Side-chain swaps in a minibinder against an SMI1/KNR4 family protein

The target was an SMI1/KNR4 family protein from Bacteroidaceae. Its site was a mostly helical surface of hydrophobic side chains bordered by charged ones.

Target sequence: MNATNFVKTFIEITPTKKDYQEKAPDLDSIIDILVNNHKIGKKNVHTDVPEKDAILDLIFNYDVSSLEIQNFKFNKEDDVTENDNFIFVGWEEAFPFAISKQTGEIVETDWGTPDYIVNYLAKDQESFLEALIELEKLDQKRLFDSITDEEEDEVAKKIQSIIGGEKYQLYQ

Starting minibinder, 63 residues: GFSRFEREERARLAVALAELEEMPSTPERDFLVEKSRAYLASDEPNDVRARIFAVGVERLVYG

A model of the two together, with the target as the first chain:
Amino acid sequence: MNATNFVKTFIEITPTKKDYQEKAPDLDSIIDILVNNHKIGKKNVHTDVPEKDAILDLIFNYDVSSLEIQNFKFNKEDDVTENDNFIFVGWEEAFPFAISKQTGEIVETDWGTPDYIVNYLAKDQESFLEALIELEKLDQKRLFDSITDEEEDEVAKKIQSIIGGEKYQLYQ
Amino acid sequence: GFSRFEREERARLAVALAELEEMPSTPERDFLVEKSRAYLASDEPNDVRARIFAVGVERLVYG
Repeated sequence: MNATNFVKTFIEITPTKKDYQEKAPDLDSIIDILVNNHKIGKKNVHTDVPEKDAILDLIFNYDVSSLEIQNFKFNKEDDVTENDNFIFVGWEEAFPFAISKQTGEIVETDWGTPDYIVNYLAKDQESFLEALIELEKLDQKRLFDSITDEEEDEVAKKIQSIIGGEKYQLYQ
Repeated sequence: GFSRFEREERARLAVALAELEEMPSTPERDFLVEKSRAYLASDEPNDVRARIFAVGVERLVYG
């Protein structure tokens, strides 16, 4: 999934303030926090990024400062850092995640030892974004629909296939 | 009964609420403490309220 399709799909599937208000009409200020954590903005400037570099394209060409999916947050453009081995593009809670320059894989590293890989998240940037869309769809079903354990297991299998197999873990 | 998702969110909420209860009184803190306690004491399932309280309380506790 490239950045353009990720942004389009994310906007189409994101719950509205009205969707939350139907279930919790007394909690508008907190609903506003939830809504504001699911925004992808436009930028006035275009940066040429190869289509395969979907995470970088997202960060450089869209405003991701208010985006959080299952505790994944992207660095805004000015906060992207790199070393010889990795481009650090965001955080899962306290764990930085990065693009491996050597393999193209998406990994989590140790903050204190930034070259030490603690987890493999996805085989490439496009697969990572596609998996995040599936997680967002699952989250909506959990919140607004009935979902069985079997249906959750089927989504977990789908995500596992998208990210590249048993080496990778993005969804627990 | 509660779904697996709601049980997990309620557990997260309970941990964060205990920390919020130790923080200095503010109108927002006091509102969330009162409403979260009432929600956790209720047996009526509501997955959306579970998420909303967890988000609201965690934002005050963890920033």

Nothing was tested at the bench, so all structures and effects on binding described here are computed predictions.

In the starting design, binder helix 3 laid V48, I52, F53 and V55 across a patch that included target L27, I30, L34, L143 and F144. Binder R49 and R51 formed salt bridges with target D26 and D139, respectively. Each variant was made from the best design so far, the incumbent, and ranked against it.

The swap V48F enlarged a helix 3 valine that touched target K23, L143 and F144. The ranking was essentially unchanged, and the starting design stayed. The ring reached target Y20 and A24 but left F144, and binder N46 lost its hydrogen bond to the target K23 backbone, so gains and losses may have cancelled.

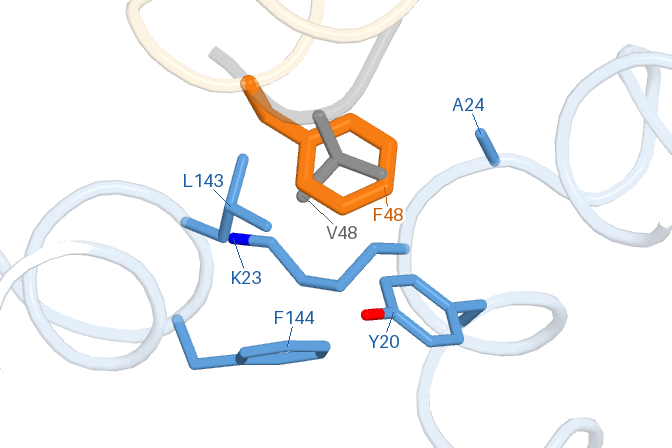
V48F beside target Y20, K23, A24, L143 and F144, with the old side chain gray, the new one orange and target residues blue. In every panel, a dashed line is a polar contact in that particular model; a bond that most other predictions lack is treated as absent in the text.

I52V trimmed a helix 3 residue that lay among target L27, I30, I31 and L34. This variant ranked better and became the incumbent. Valine kept the same partners, and binder V55 now reached target I30, perhaps because the shorter side chain let the helix settle closer.

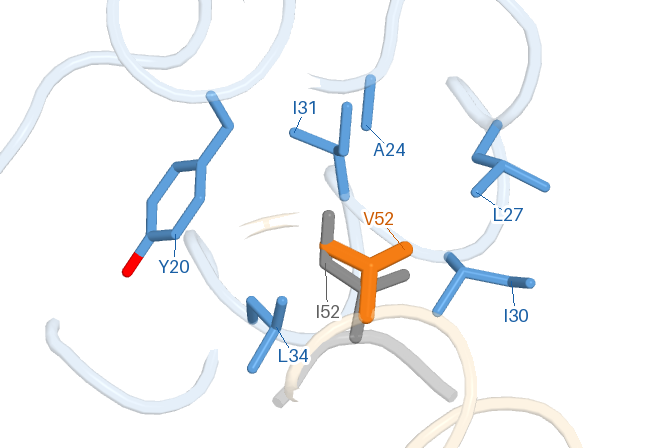
I52V among target L27, I30, I31 and L34.

R49W and R51I together replaced two helix 3 arginines. In the incumbent, R49 rested on target A24, while R51 touched target L34 and L143 and paired with D139. The predicted effect was strongly negative. The binder shifted, W49 found no lasting partner, and I51 met target R142 and L143 but neither L34 nor D139. Either swap could have disturbed the fit.

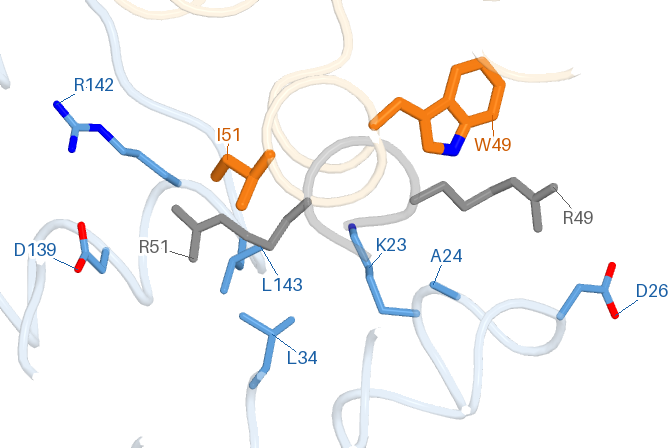
R49W and R51I with target A24, D26, L34, D139, R142 and L143.

F53E put a carboxylate in place of a helix 3 ring that leaned on target L27. The variant ranked far worse, and the binder could not be placed reliably on the target. A charge is costly to strip of water, which probably made it a poor neighbor for the leucine.

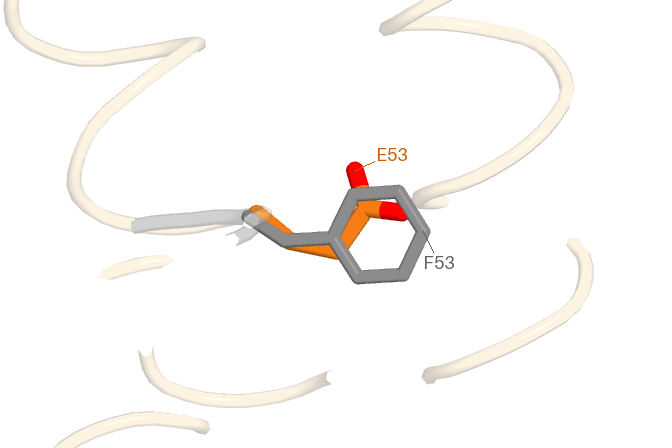
F53E, with the old binder laid onto the new pose.

K35E reversed a helix 2 charge that had no consistent target partner, and R51V shortened the arginine lying against target L34, L143 and D139. The pair ranked far worse, leaving the binding arrangement uncertain. Valine may have been too short to cover the leucines, or glutamate may have been unwelcome near this acidic target; the two effects were not separated.

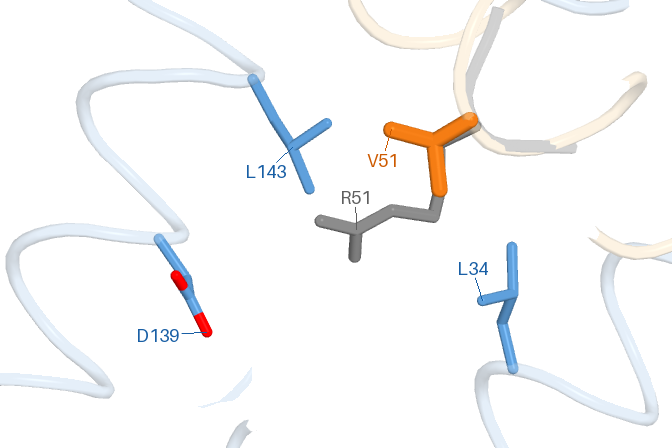
R51V with target L34, D139 and L143.

R59K exchanged one basic residue for another late in helix 3, where arginine touched target I33. The predicted effect was neutral, and the swap was not kept. Lysine also reached I33, suggesting that either residue's long carbon stem could serve.

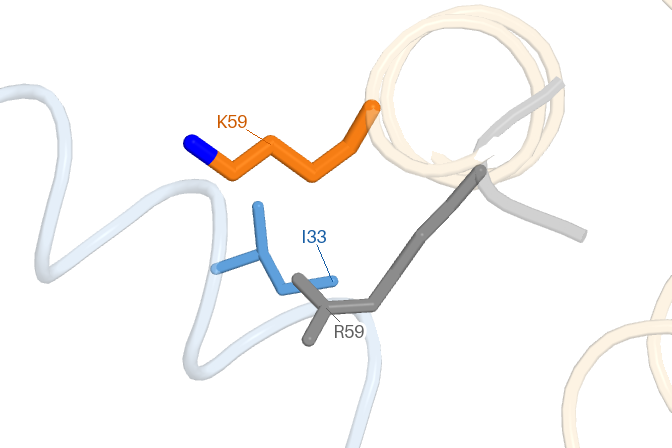
R59K next to target I33.

V48A was combined with R59V. Binder V48 had been nestled among target Y20, K23, L143 and F144, and R59 had lain on target I33. The result ranked worse. V59 still touched I33, but A48 gave up Y20 and L143, and binder V55 left target I30. Thinner hydrophobic packing was a plausible cause, though it could not be assigned to one swap.

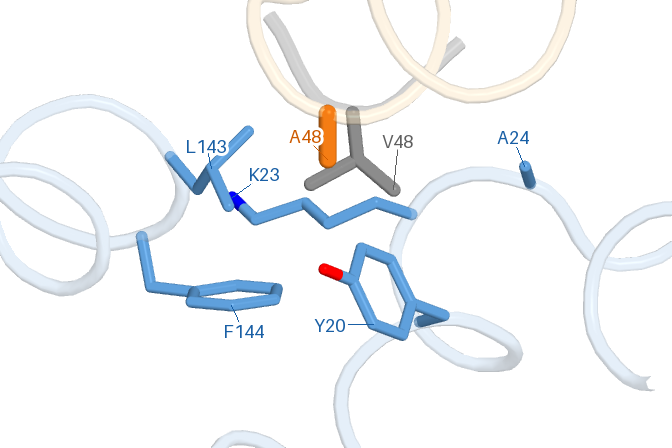
V48A amid target Y20, K23, L143 and F144.

On helix 2, L32R replaced a leucine that touched target I30, and K35V replaced the lysine that lacked a regular partner. Their predicted effect was large and negative, and no dependable complex emerged. Arginine may have brought charge onto a hydrophobic spot, while valine, a weak helix former, may have unsettled the helix.

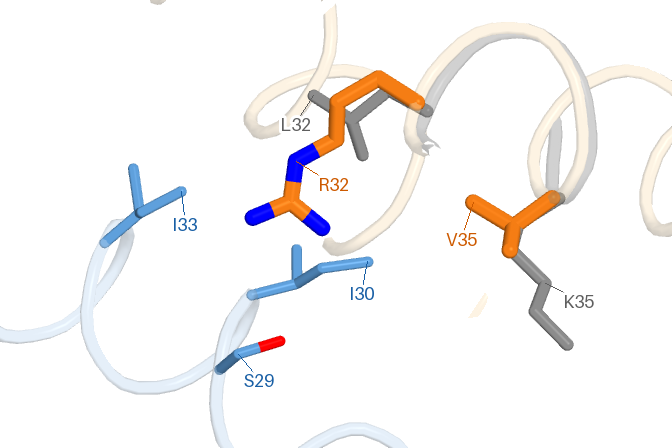
L32R and K35V near target S29, I30 and I33, with the old binder laid onto the new pose.

D47P altered the first residue of helix 3, which sat against target L143. It ranked far better and was carried forward with I52V. Proline touched the same leucine, and binder V52 lost target L34, so the contacts did not explain the gain. Proline often suits the first turn of a helix, and it may have stiffened this one while removing a charge from beside L143.

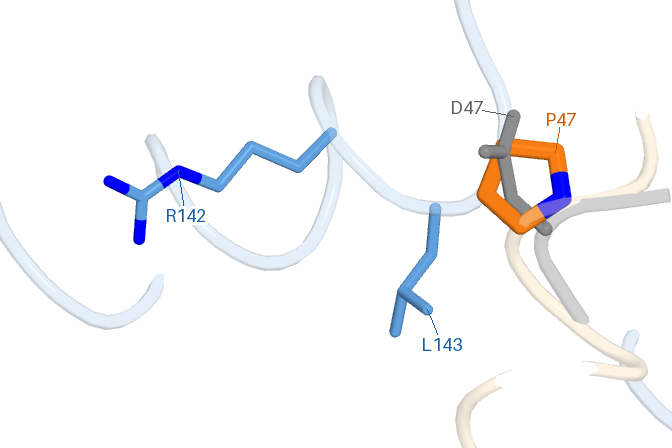
D47P beside target R142 and L143.

R49F placed an aromatic ring where the helix 3 arginine had rested on target A24. The variant ranked level with the incumbent, which was retained. Phenylalanine kept A24 and added target L27, so a positive charge appeared dispensable here.

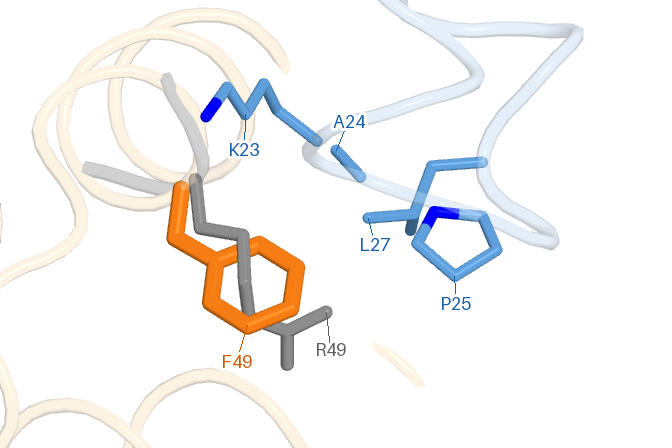
R49F with target K23, A24, P25 and L27.

In helix 1, F5D replaced a ring that lay against target R142 and L143. The predicted effect was negative. Aspartate formed a salt bridge with R142 but lost L143 and came close to the like charge of target E152, while binder R4 lost a salt bridge with target D153. The new ion pair apparently did not make up for the repulsion and lost packing.

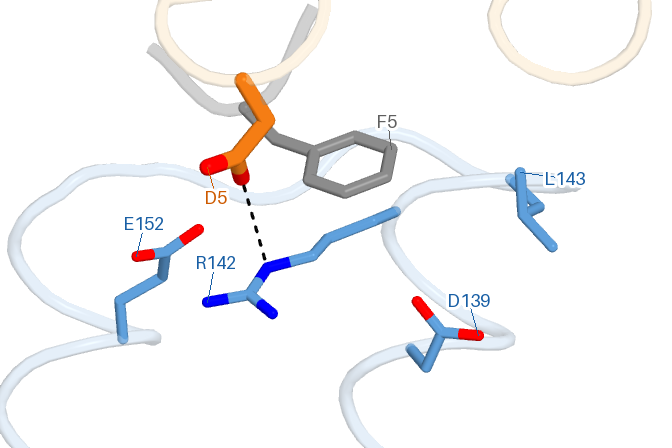
F5D near target D139, R142, L143 and E152.

V52F and R59L changed the helix 3 valine then touching target L27 and I30, along with the arginine on target I33. This combination ranked far worse. F52 spread onto target Y20, A24, I31 and L34 as well, but L59 only grazed I33, binder V48 lost target Y20 and binder R51 lost target L34. The ring may have wedged its neighbors away from the surface, although R59L could have shared the blame.

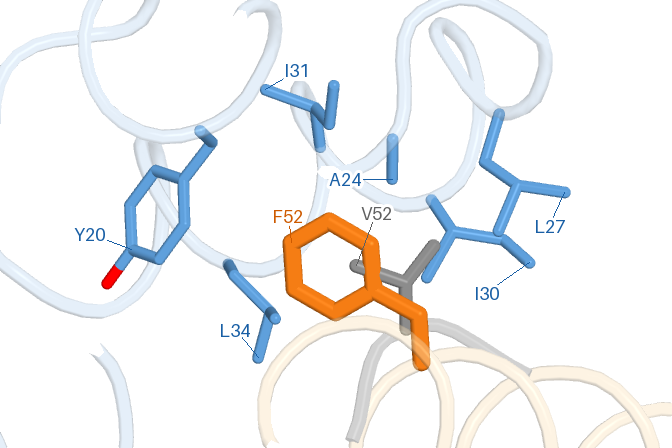
V52F among target Y20, A24, L27, I30, I31 and L34.

F31D took a helix 2 ring off target L27, while V48A cut back the valine among target Y20, K23, L143 and F144. The ranking hardly moved, and neither swap was kept. Binder D31 had no lasting contact, but binder K35 paired with target D26. A48 lost only Y20 and formed a backbone-to-backbone hydrogen bond with L143. These new polar contacts may have offset the lost packing, and alanine at position 48 seemed tolerable in this setting.

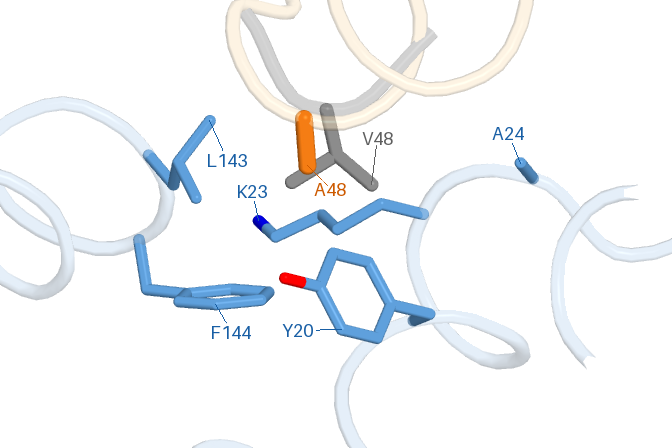
V48A with target Y20, K23, A24, L143 and F144.

R4K changed a helix 1 arginine that formed salt bridges with target D149, E152 and D153. No clear effect was predicted, and the incumbent stood. Lysine held none of those partners steadily, which suggested that the bridges, probably exposed to water, contributed little.

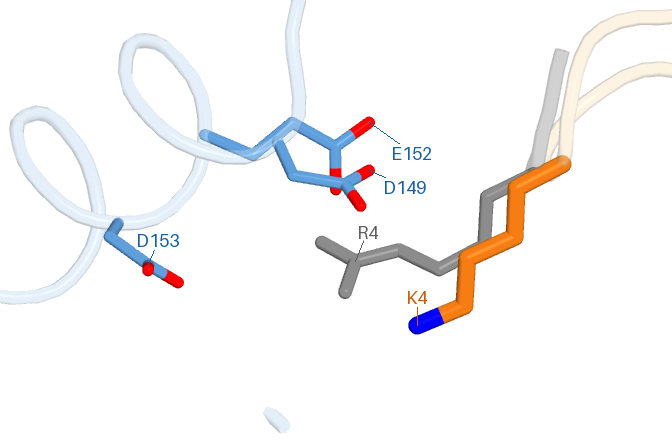
R4K near target D149, E152 and D153.

F5D was next paired with N46D. Binder F5 had covered target R142 and L143, and N46, in the loop before helix 3, had hydrogen-bonded to the backbone of target K23. The variant ranked far worse. D5 again paired with R142 at the expense of L143, D46 made no persistent contact, and binder V48 lost target Y20. Since F5D alone had cost less on the same incumbent, N46D probably added harm, perhaps because aspartate lacks the amide's hydrogen-bond donor.

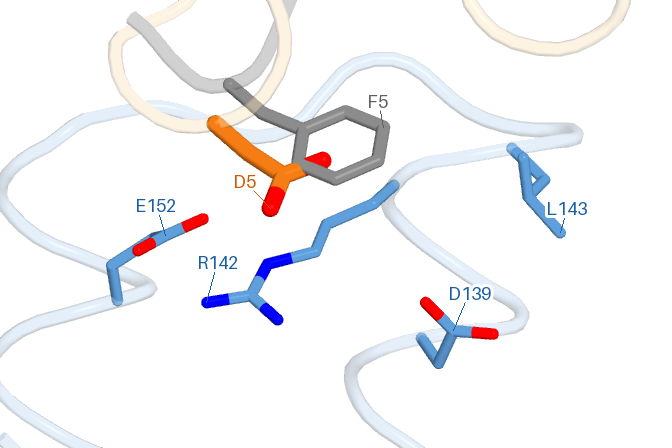
F5D with target D139, R142, L143 and E152.

P47M put a flexible side chain at the start of helix 3, where proline touched target L143. It ranked worse. Methionine reached target R142 as well as L143, but binder F5 lost its hold on L143. With both aspartate and methionine ranking below proline, the compact, rigid ring seemed to matter beyond hydrophobicity alone.

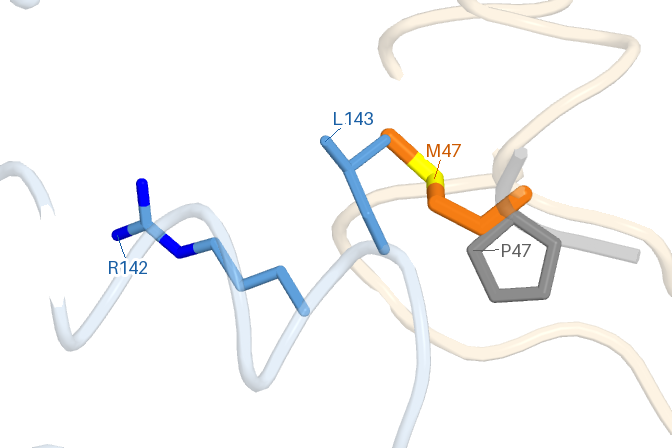
P47M beside target R142 and L143.

R51H replaced the helix 3 arginine that spanned target L34 and L143 and paired with D139. The two designs ranked about equally, so arginine stayed. Histidine kept both leucine contacts without the salt bridge. Covering the leucines therefore appeared more important than charge, consistent with the poor showing of the double swaps that put isoleucine or valine here.

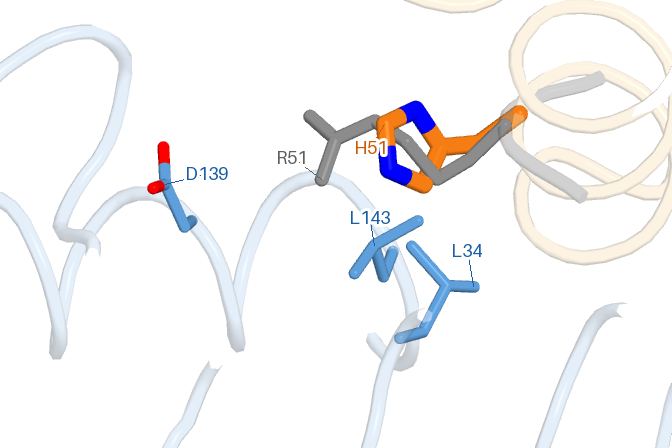
R51H with target L34, D139 and L143.

F53L and A54L changed adjacent helix 3 residues, the ring on target L27 and an alanine with no regular target contact. The predicted effect was positive, and the variant became the incumbent. L53 stayed on L27, while L54 remained out of steady contact. Binder K35 and R49 both formed salt bridges with target D26, with K35 also reaching target L27 and R49 leaving target A24. The smaller residue at 53 may have made room for this rearrangement, or L54 may have improved the binder's own packing; neither swap was tested alone.

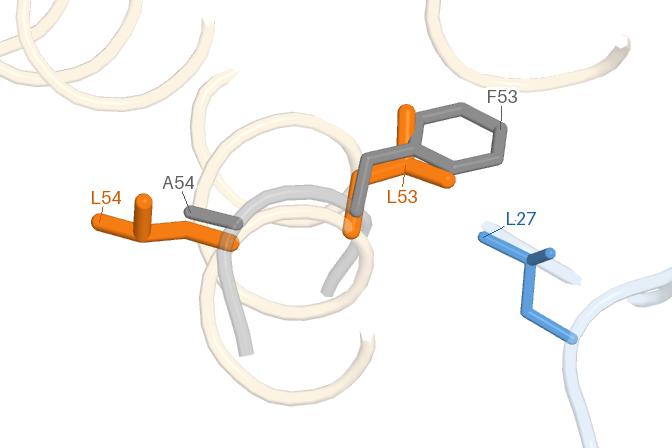
F53L and A54L with target L27.

That design, carrying D47P, I52V, F53L and A54L, was the best overall. It ranked far better than the start, and its interface was predicted with confidence.

Final sequence: GFSRFEREERARLAVALAELEEMPSTPERDFLVEKSRAYLASDEPNPVRARVLLVGVERLVYG

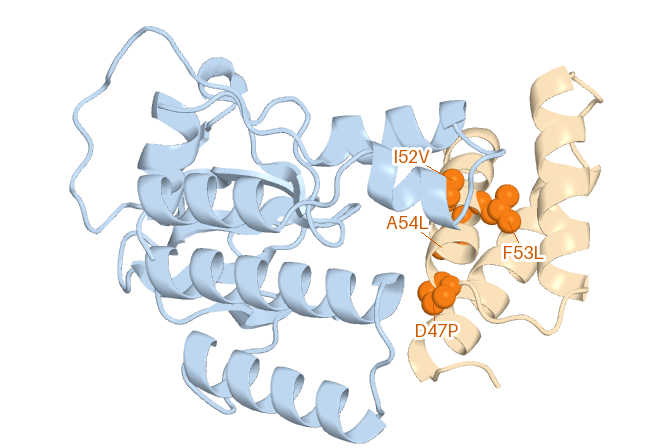
The whole final complex, with the target pale blue, the binder pale orange and side chains that differ from the start as orange spheres.

Overall, the predictions favored a binder whose helix 3 laid moderately sized hydrophobic side chains over target L27, I30, I31, L34, L143 and F144. On the binder, they preferred proline at 47, valine at 52 and a nonpolar residue at 53, best as leucine alongside leucine at 54. Valine sufficed at 48, position 51 accepted arginine or histidine reaching both target L34 and L143, and position 59 accepted arginine or lysine against target I33. Outside that helix, they favored keeping binder F5, the hydrogen-bonding N46 and, less certainly, L32. The charged contacts of binder R4 and R51, and the charge of R49, could each be given up at little predicted cost. The predictions argued against acidic residues at binder positions 5 and 53, and probably 46. On the weaker evidence of paired swaps, they also disfavored a bulky ring at 52, a charge at 32 and branched aliphatic residues at 51 or 59.